Designing a minibinder against a DUF2442 domain-containing protein

The target is a DUF2442 domain-containing protein from Hyphomicrobiales.

Target sequence: MGAGSSPRVRGELGKTPLARDPDEDRAVAVTPPVSAVAPWRLVAVEAVGETDLKVRFVDGLEGLVHMRDLIWSAKPGVFGALRDPAVFGRVYLERGAVTWPGEIDLAPNAMHDEIARNGYWTLR

Starting binder sequence: DEEEEILEILREIYGVEPSEEVKFFVKTFRAYFRLKGMELSREEKVKYLREFAEKYGYYYIFN

Predicted starting complex, target first:
């Protein structure tokens, strides 16, 4: 991976390009990162449908989070607000953790553990 | 709010100064017990913060 280079992201400002492929990095000596970060810190989250998430962690792990059963359970707690798809779709990362407006968030360590074990996490 | 309470506990009882990594730990702690449906008293927070840190490899924030 090198010096924290991420997958190529298509983006070019000022015009509407049909194709663009910016190179971020060159031949950089491969060294381990100098700073330690928890492997369960997230770097990406995306809502999938009305009750699922696709996530990626700083260590490269990726997986799906299935929240339907939790959100629609008898006692969902704060997660009941996510029954509204407009609210669910406002997911973002705050300090490397999955978060929604309203101080609703998920434990990234538990998420990482389950995804590393099973490839996905089903919350109930 | 609860995150501020936990930061206060860490500073006042454990001598842990806030940092971005400490704040990430605090968010993780709160989210974990919320998902479990557990409402922790202040005394339980004091007790469980160190145990949680040991379990998840955050020993270094307590040094």
């Amino acid at each position: 991976m090198g010096a924290g280079s991420s997958p190529r992201v298509r983006g070019e400002l000022g015009k509407t390009p049909l194709a663009r492929d910016p190179d971020e990095d060159r031949a950089v000596a491969v060294t381990p990162p100098v700073s330690a970060v928890a492997p369960w810190r997230l770097v990406a989250v995306e809502a999938v449908g009305e009750t699922d998430l696709k996530v990626r962690f700083v260590d490269g792990l990726e997986g799906l989070v299935h929240m339907r059963d939790l959100i629609w359970s008898a006692k969902p707690g704060v997660f009941g607000a996510l029954r509204d798809p407009a609210v669910f779709g406002r997911v973002y990362l705050e300090r490397g953790a999955v978060t929604w407006p309203g101080e609703i968030d998920l434990a990234p360590n538990a998420m990482h553990d389950e995804i590393a074990r099973n490839g996905y996490w089903t919350l109930r | 709010d609860e995150e501020e309470e936990i930061l206060e506990i860490l500073r006042e009882i454990y001598g842990v100064e806030p940092s971005e990594e400490v704040k990430f730990f605090v968010k993780t702690f709160r989210a974990y017990f919320r998902l479990k449906g557990m409402e922790l008293s202040r005394e339980e927070k004091v007790k469980y913060l160190r145990e949680f840190a040991e379990k998840y490899g955050y020993y270094y924030i307590f040094n």

All structures and binding effects described here are computed predictions, and none has been measured.

What happens with A31L? In the starting binder, our first parent sequence, A31 on helix 2 rests against the target's D105, L106 and A107. The modelled interaction gets weaker. The mutant cannot be placed reliably on the target, probably because leucine is too large for a spot where alanine fits closely.

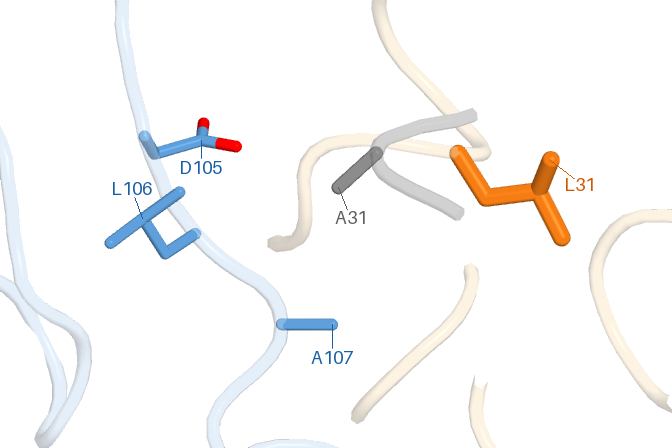
A31L beside target D105, L106 and A107; in close-ups the old side chain is gray, the new one orange and the target's residues blue. Only one of the repeated predictions is pictured each time, with dashes for its possible hydrogen bonds; the discussion ignores those that don't recur across predictions.

What does Y32D do? Binder Y32, next along helix 2, lies against the target's A107 and A110. Predicted binding is about the same, and the parent sequence stays. The aspartate only grazes target A107 and N109, which suggests that the ring's contacts contribute little.

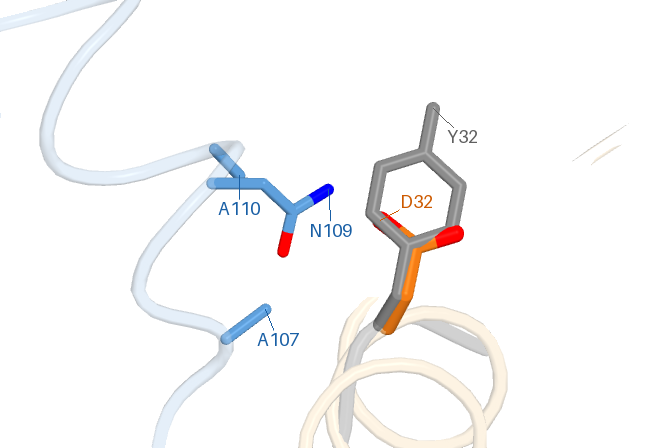
Y32D with target A107, N109 and A110, the parent overlaid on the mutant's pose.

How do A31E and F52M fare together? Binder A31 meets target residues D105 to A107, while F52 on helix 3 just brushes the target's N109. The pair is expected to hurt, and no dependable bound structure emerges. Glutamate would bring bulk and a negative charge next to target D105, but the effects of the two mutations cannot be separated.

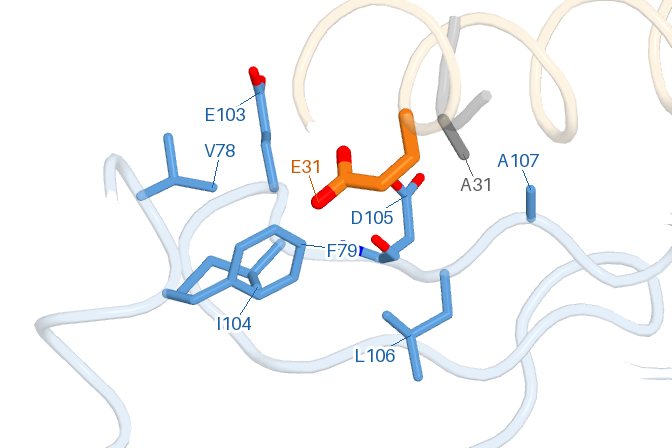
A31E overlaid on the parent's pose, with target V78, F79 and E103 to A107.

What about K27Y? Binder K27 on helix 2 lies along the target's E94, A97 and D105, forms salt bridges with both acids and hydrogen-bonds to T99. This mutant has a weaker modelled interaction, and its placement is uncertain. A rigid, neutral ring probably suits this acidic patch less well than a flexible, positive lysine.

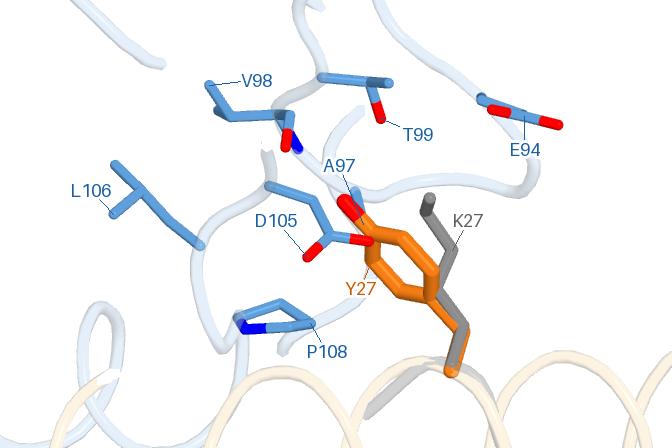
K27Y overlaid on the parent's pose, with target E94, A97, V98, T99, D105, L106 and P108.

How does E20D compare? Binder E20 on helix 2 makes a salt bridge with the target's R95. The modelled interaction is essentially unchanged, so the mutation is not kept. The shorter aspartate makes only glancing contact with target R41 and R95. Either the salt bridge matters little, or a negative charge nearby is enough.

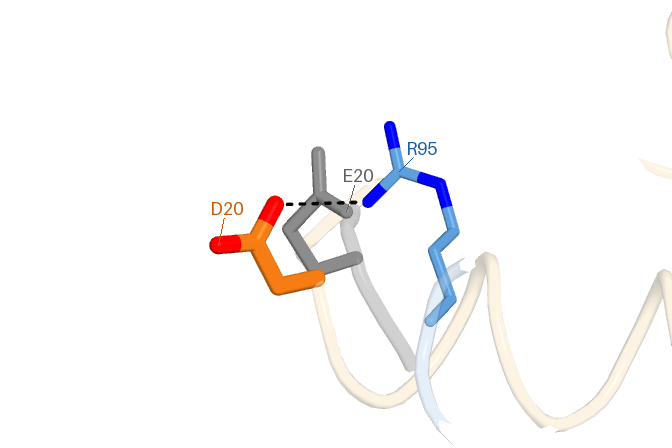
E20D beside target R95.

What follows from R30N? Binder R30, also on helix 2, pairs its charge with the target's D105. No appreciable change in binding is predicted, and the parent sequence is retained. The asparagine has no lasting contact and the binder shifts. Binder A31 loses target L106 and Y32 loses A110, while binder E3 and K27 both reach target R95, and D1 no longer sits near the like-charged target E103. These gains may offset the losses.

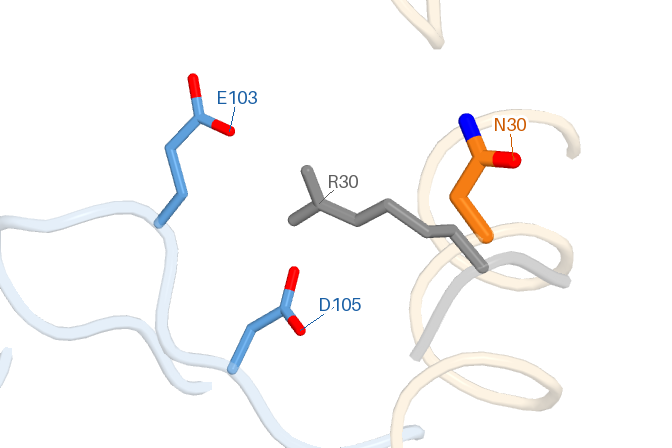
R30N with target E103 and D105.

What is the effect of F52Y? The binder's F52 has only a light contact with target N109. Adding a hydroxyl to its ring is expected to hurt. The prediction does not settle on a bound arrangement, and so faint an original contact does not explain why.

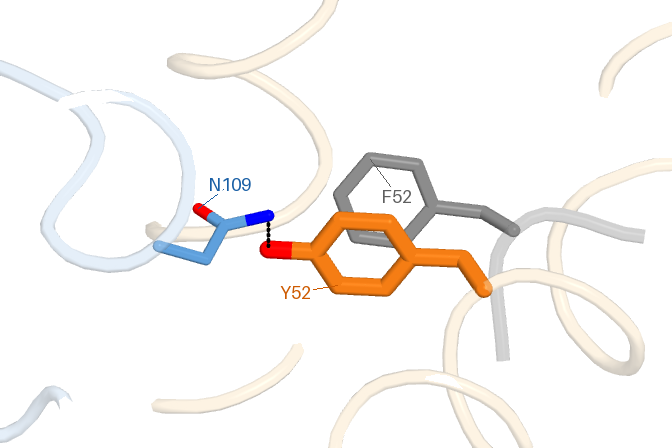
F52Y beside target N109.

And F52L? Here the same binder ring, at the edge of target N109, gives way to a smaller, branched hydrophobic side chain. The modelled interaction weakens, again without a trustworthy pose. Since both tyrosine and leucine fall short, phenylalanine's particular shape may help hold the binder's own helices in place.

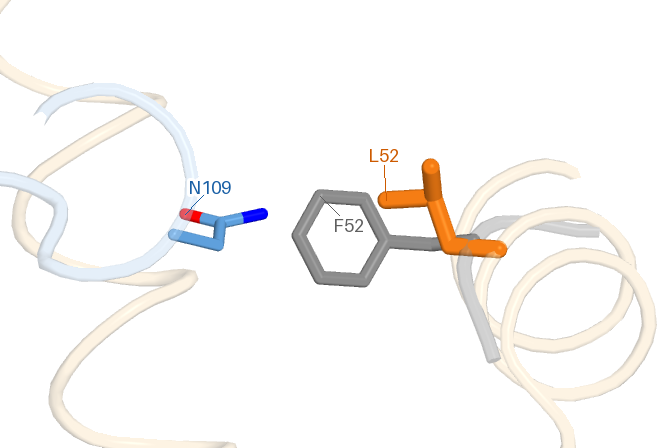
F52L overlaid on the parent's pose, with target N109.

What does T28A bring? Binder T28, in the middle of helix 2, sits against the target's P108. The modelled interaction gets much stronger, and this mutant becomes the parent sequence. Alanine touches target W40 as well as P108. Elsewhere, binder Y56 gains a hydrogen bond to target D113, and binder Y58 reaches target A38. A small, nonpolar side chain that favors helices probably lets the binder seat more snugly.

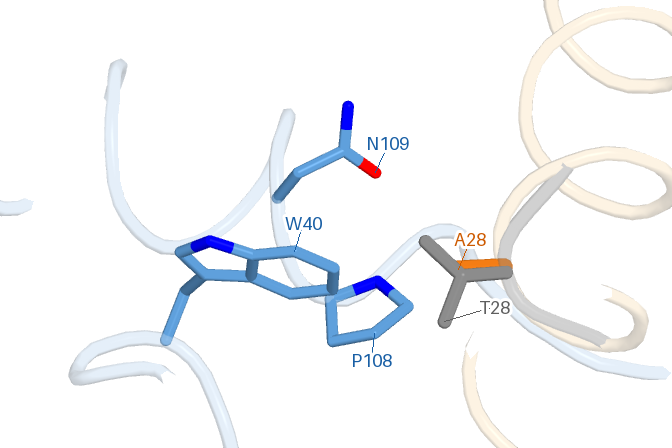
T28A with target W40, P108 and N109, the previous parent overlaid on the mutant's pose.

How does the binder respond to E21I? Its E21, near the start of helix 2, forms a salt bridge with the target's R41. The mutation is expected to hurt a great deal. Isoleucine finds no stable partner on the target and the binder moves, suggesting that the charge pair anchors this end of the helix.

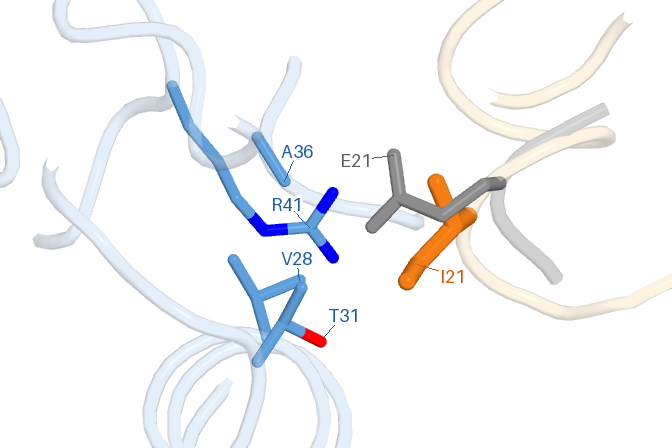
Binder mutation E21I with the target's V28, T31, A36 and R41.

What if K27L is combined with Y56W? Binder K27 engages target E94, A97, T99 and D105. Binder Y56 on helix 3 lies against target W40 and N109 and hydrogen-bonds to N109 and D113. Together the mutations make the modelled interaction far weaker. Leucine still touches A97 and D105, and tryptophan touches W40, N109 and D113, but the salt bridges and those hydrogen bonds are gone. Either set of losses could be responsible.

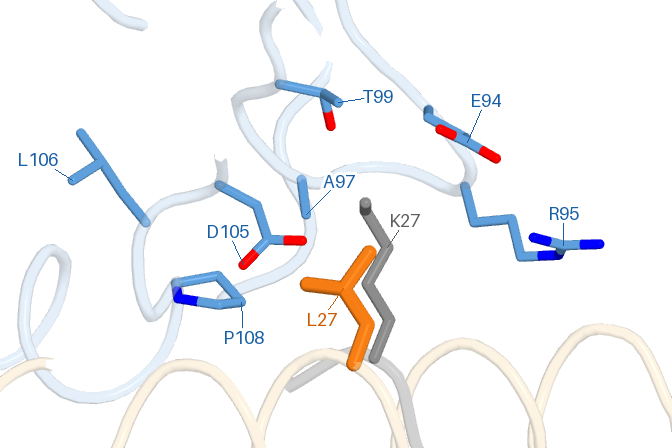
K27L with target E94, R95, A97, T99, D105, L106 and P108.

What comes of E54K? Binder E54 on helix 3 has no persistent contact with the target. Reversing its charge is expected to help, and the mutation is carried forward alongside T28A. The lysine has no regular partner either, and binder K27 loses its salt bridge to target E94, so the contacts do not account for the gain. A less negative binder might suit the acidic parts of the target.

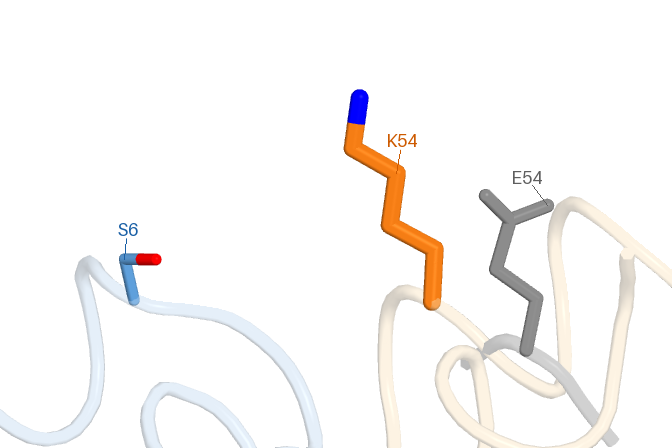
E54K with target S6.

Where does R34Q lead? Binder R34, late in helix 2, leans on the target's V78, hydrogen-bonds to the backbone of E103 and forms a salt bridge with D105. The result is a weaker modelled interaction. Glutamine keeps only the V78 contact, although binder K27 regains its bridge to target E94. Arginine's reach and charge seem to be what this site favors.

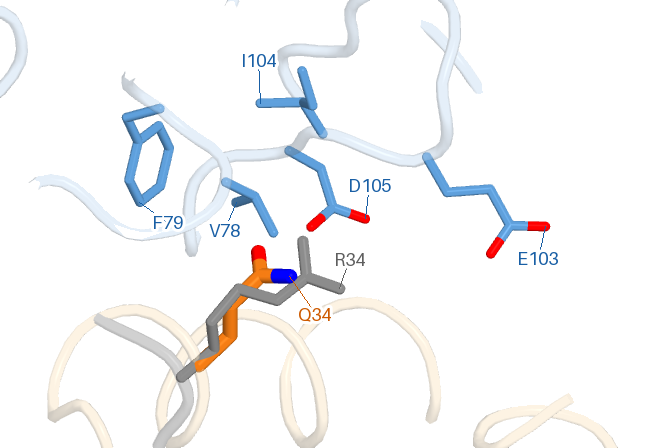
R34Q with target V78, F79, E103, I104 and D105.

What does A28S change? The parent sequence's A28 nestles against target W40 and P108. Serine here is expected to hurt severely, leaving the binder with no well-defined position. Size alone cannot explain this, because the larger threonine did give a bound structure. Both threonine and serine put a hydroxyl against nonpolar rings and favor helices less than alanine, and serine also lacks a methyl group to offer those rings.

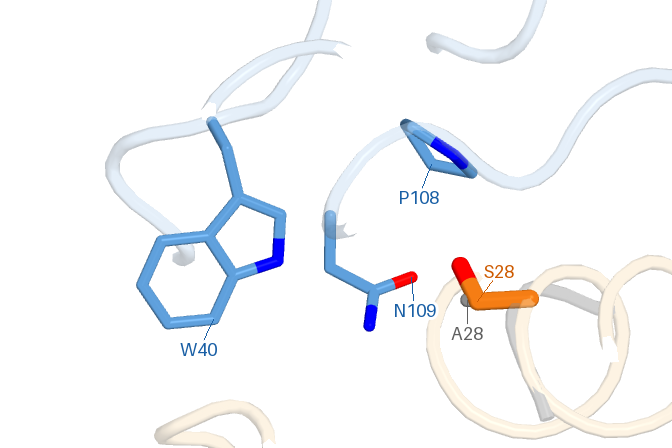
A28S with target W40, P108 and N109.

How does Y56F turn out? Binder Y56 contacts target W40 and N109, with a backbone hydrogen bond to W40 and further hydrogen bonds to N109 and D113. The modelled interaction becomes much weaker. Phenylalanine preserves the ring contacts and the backbone bond, and binder K27 recovers its bridge to target E94, but the bonds to N109 and D113 disappear. This points to the tyrosine hydroxyl, which the earlier tryptophan also lacked.

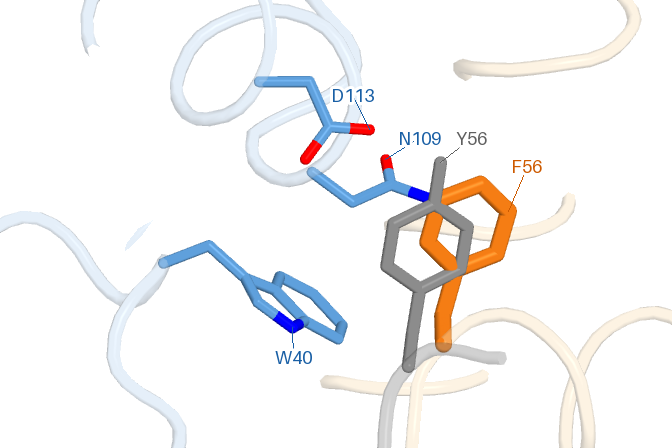
Y56F with target W40, N109 and D113.

What do R34I and Y58I do as a pair? Binder R34 meets target V78, E103 and D105, while Y58, in the loop after helix 3, rests on target A38 and W40. They are expected to hurt substantially, and the mutant has no convincing bound structure. Losing the arginine's polar contacts probably contributes, as with R34Q, but the share due to Y58I is unknown.

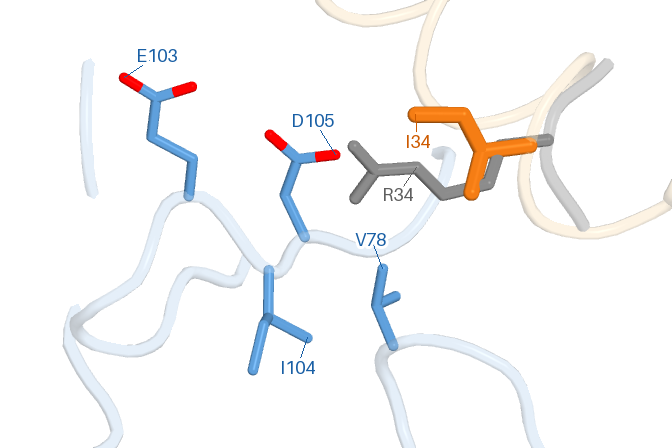
R34I with target V78, E103, I104 and D105.

How about E3F with L35W? Binder E3 on helix 1 sits near the like-charged target D105, and L35 on helix 2 touches target F79, W121 and L123. The modelled interaction gets stronger, and both mutations are kept. F3 makes no consistent target contact, W35 lies against target A110 and W121, and binder K27 again bridges to target E94. Relief of charge repulsion, the larger ring at position 35, or both may explain the gain.

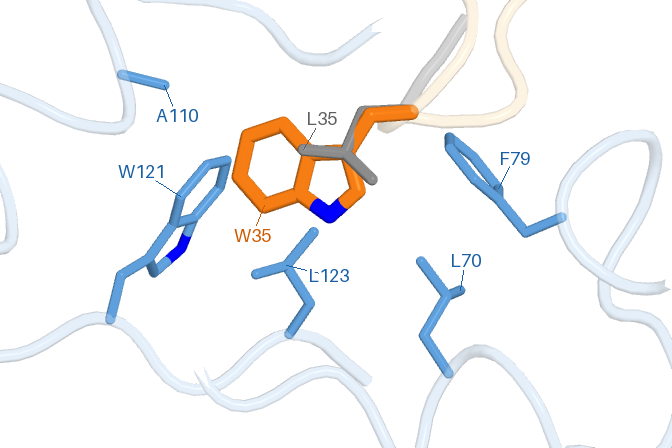
L35W with target L70, F79, A110, W121 and L123.

Which design comes out best overall? It is this last mutant, carrying E3F, T28A, L35W and E54K. Its interface is predicted with confidence, and its modelled interaction is much stronger than the starting binder's.

Final binder sequence: DEFEEILEILREIYGVEPSEEVKFFVKAFRAYFRWKGMELSREEKVKYLREFAKKYGYYYIFN

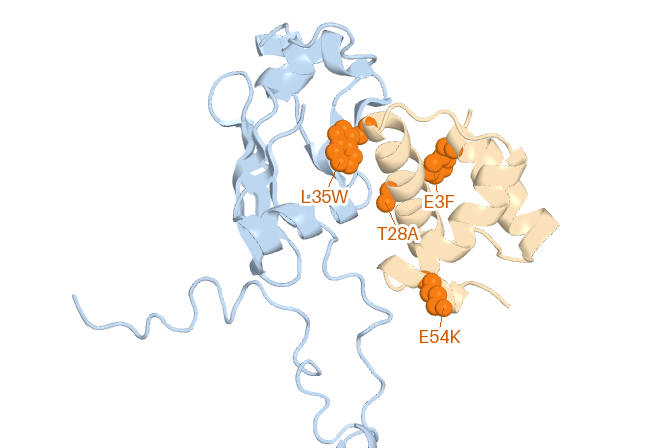
The final complex, with the target pale blue, the binder pale orange and the side chains that differ from the start as orange spheres.

So what does this target want from a binder? The predictions favor a central helix with small, nonpolar side chains where it comes closest: alanine at binder position 28, against target W40 and P108, and at 31, against D105 to A107. Around them they favor matching charges, with binder E21 facing target R41, K27 facing E94 and D105, and R34 reaching D105 and the E103 backbone.

On helix 3, the predictions favor tyrosine at binder position 56, hydrogen-bonded to target D113, and phenylalanine at 52. Binder F24 and Y58 also cover target W40, though neither was changed alone. Tryptophan at 35 and the removal of the acid at 3 are supported only as a pair, and lysine at 54 is favored for unclear reasons. Binder positions 20, 30 and 32 each tolerate the substitution tried.

The predictions argue against bulk at binder position 31, a hydroxyl at 28, loss of the hydroxyl at 56, and neutral side chains in place of the charges at 21, 27 and 34.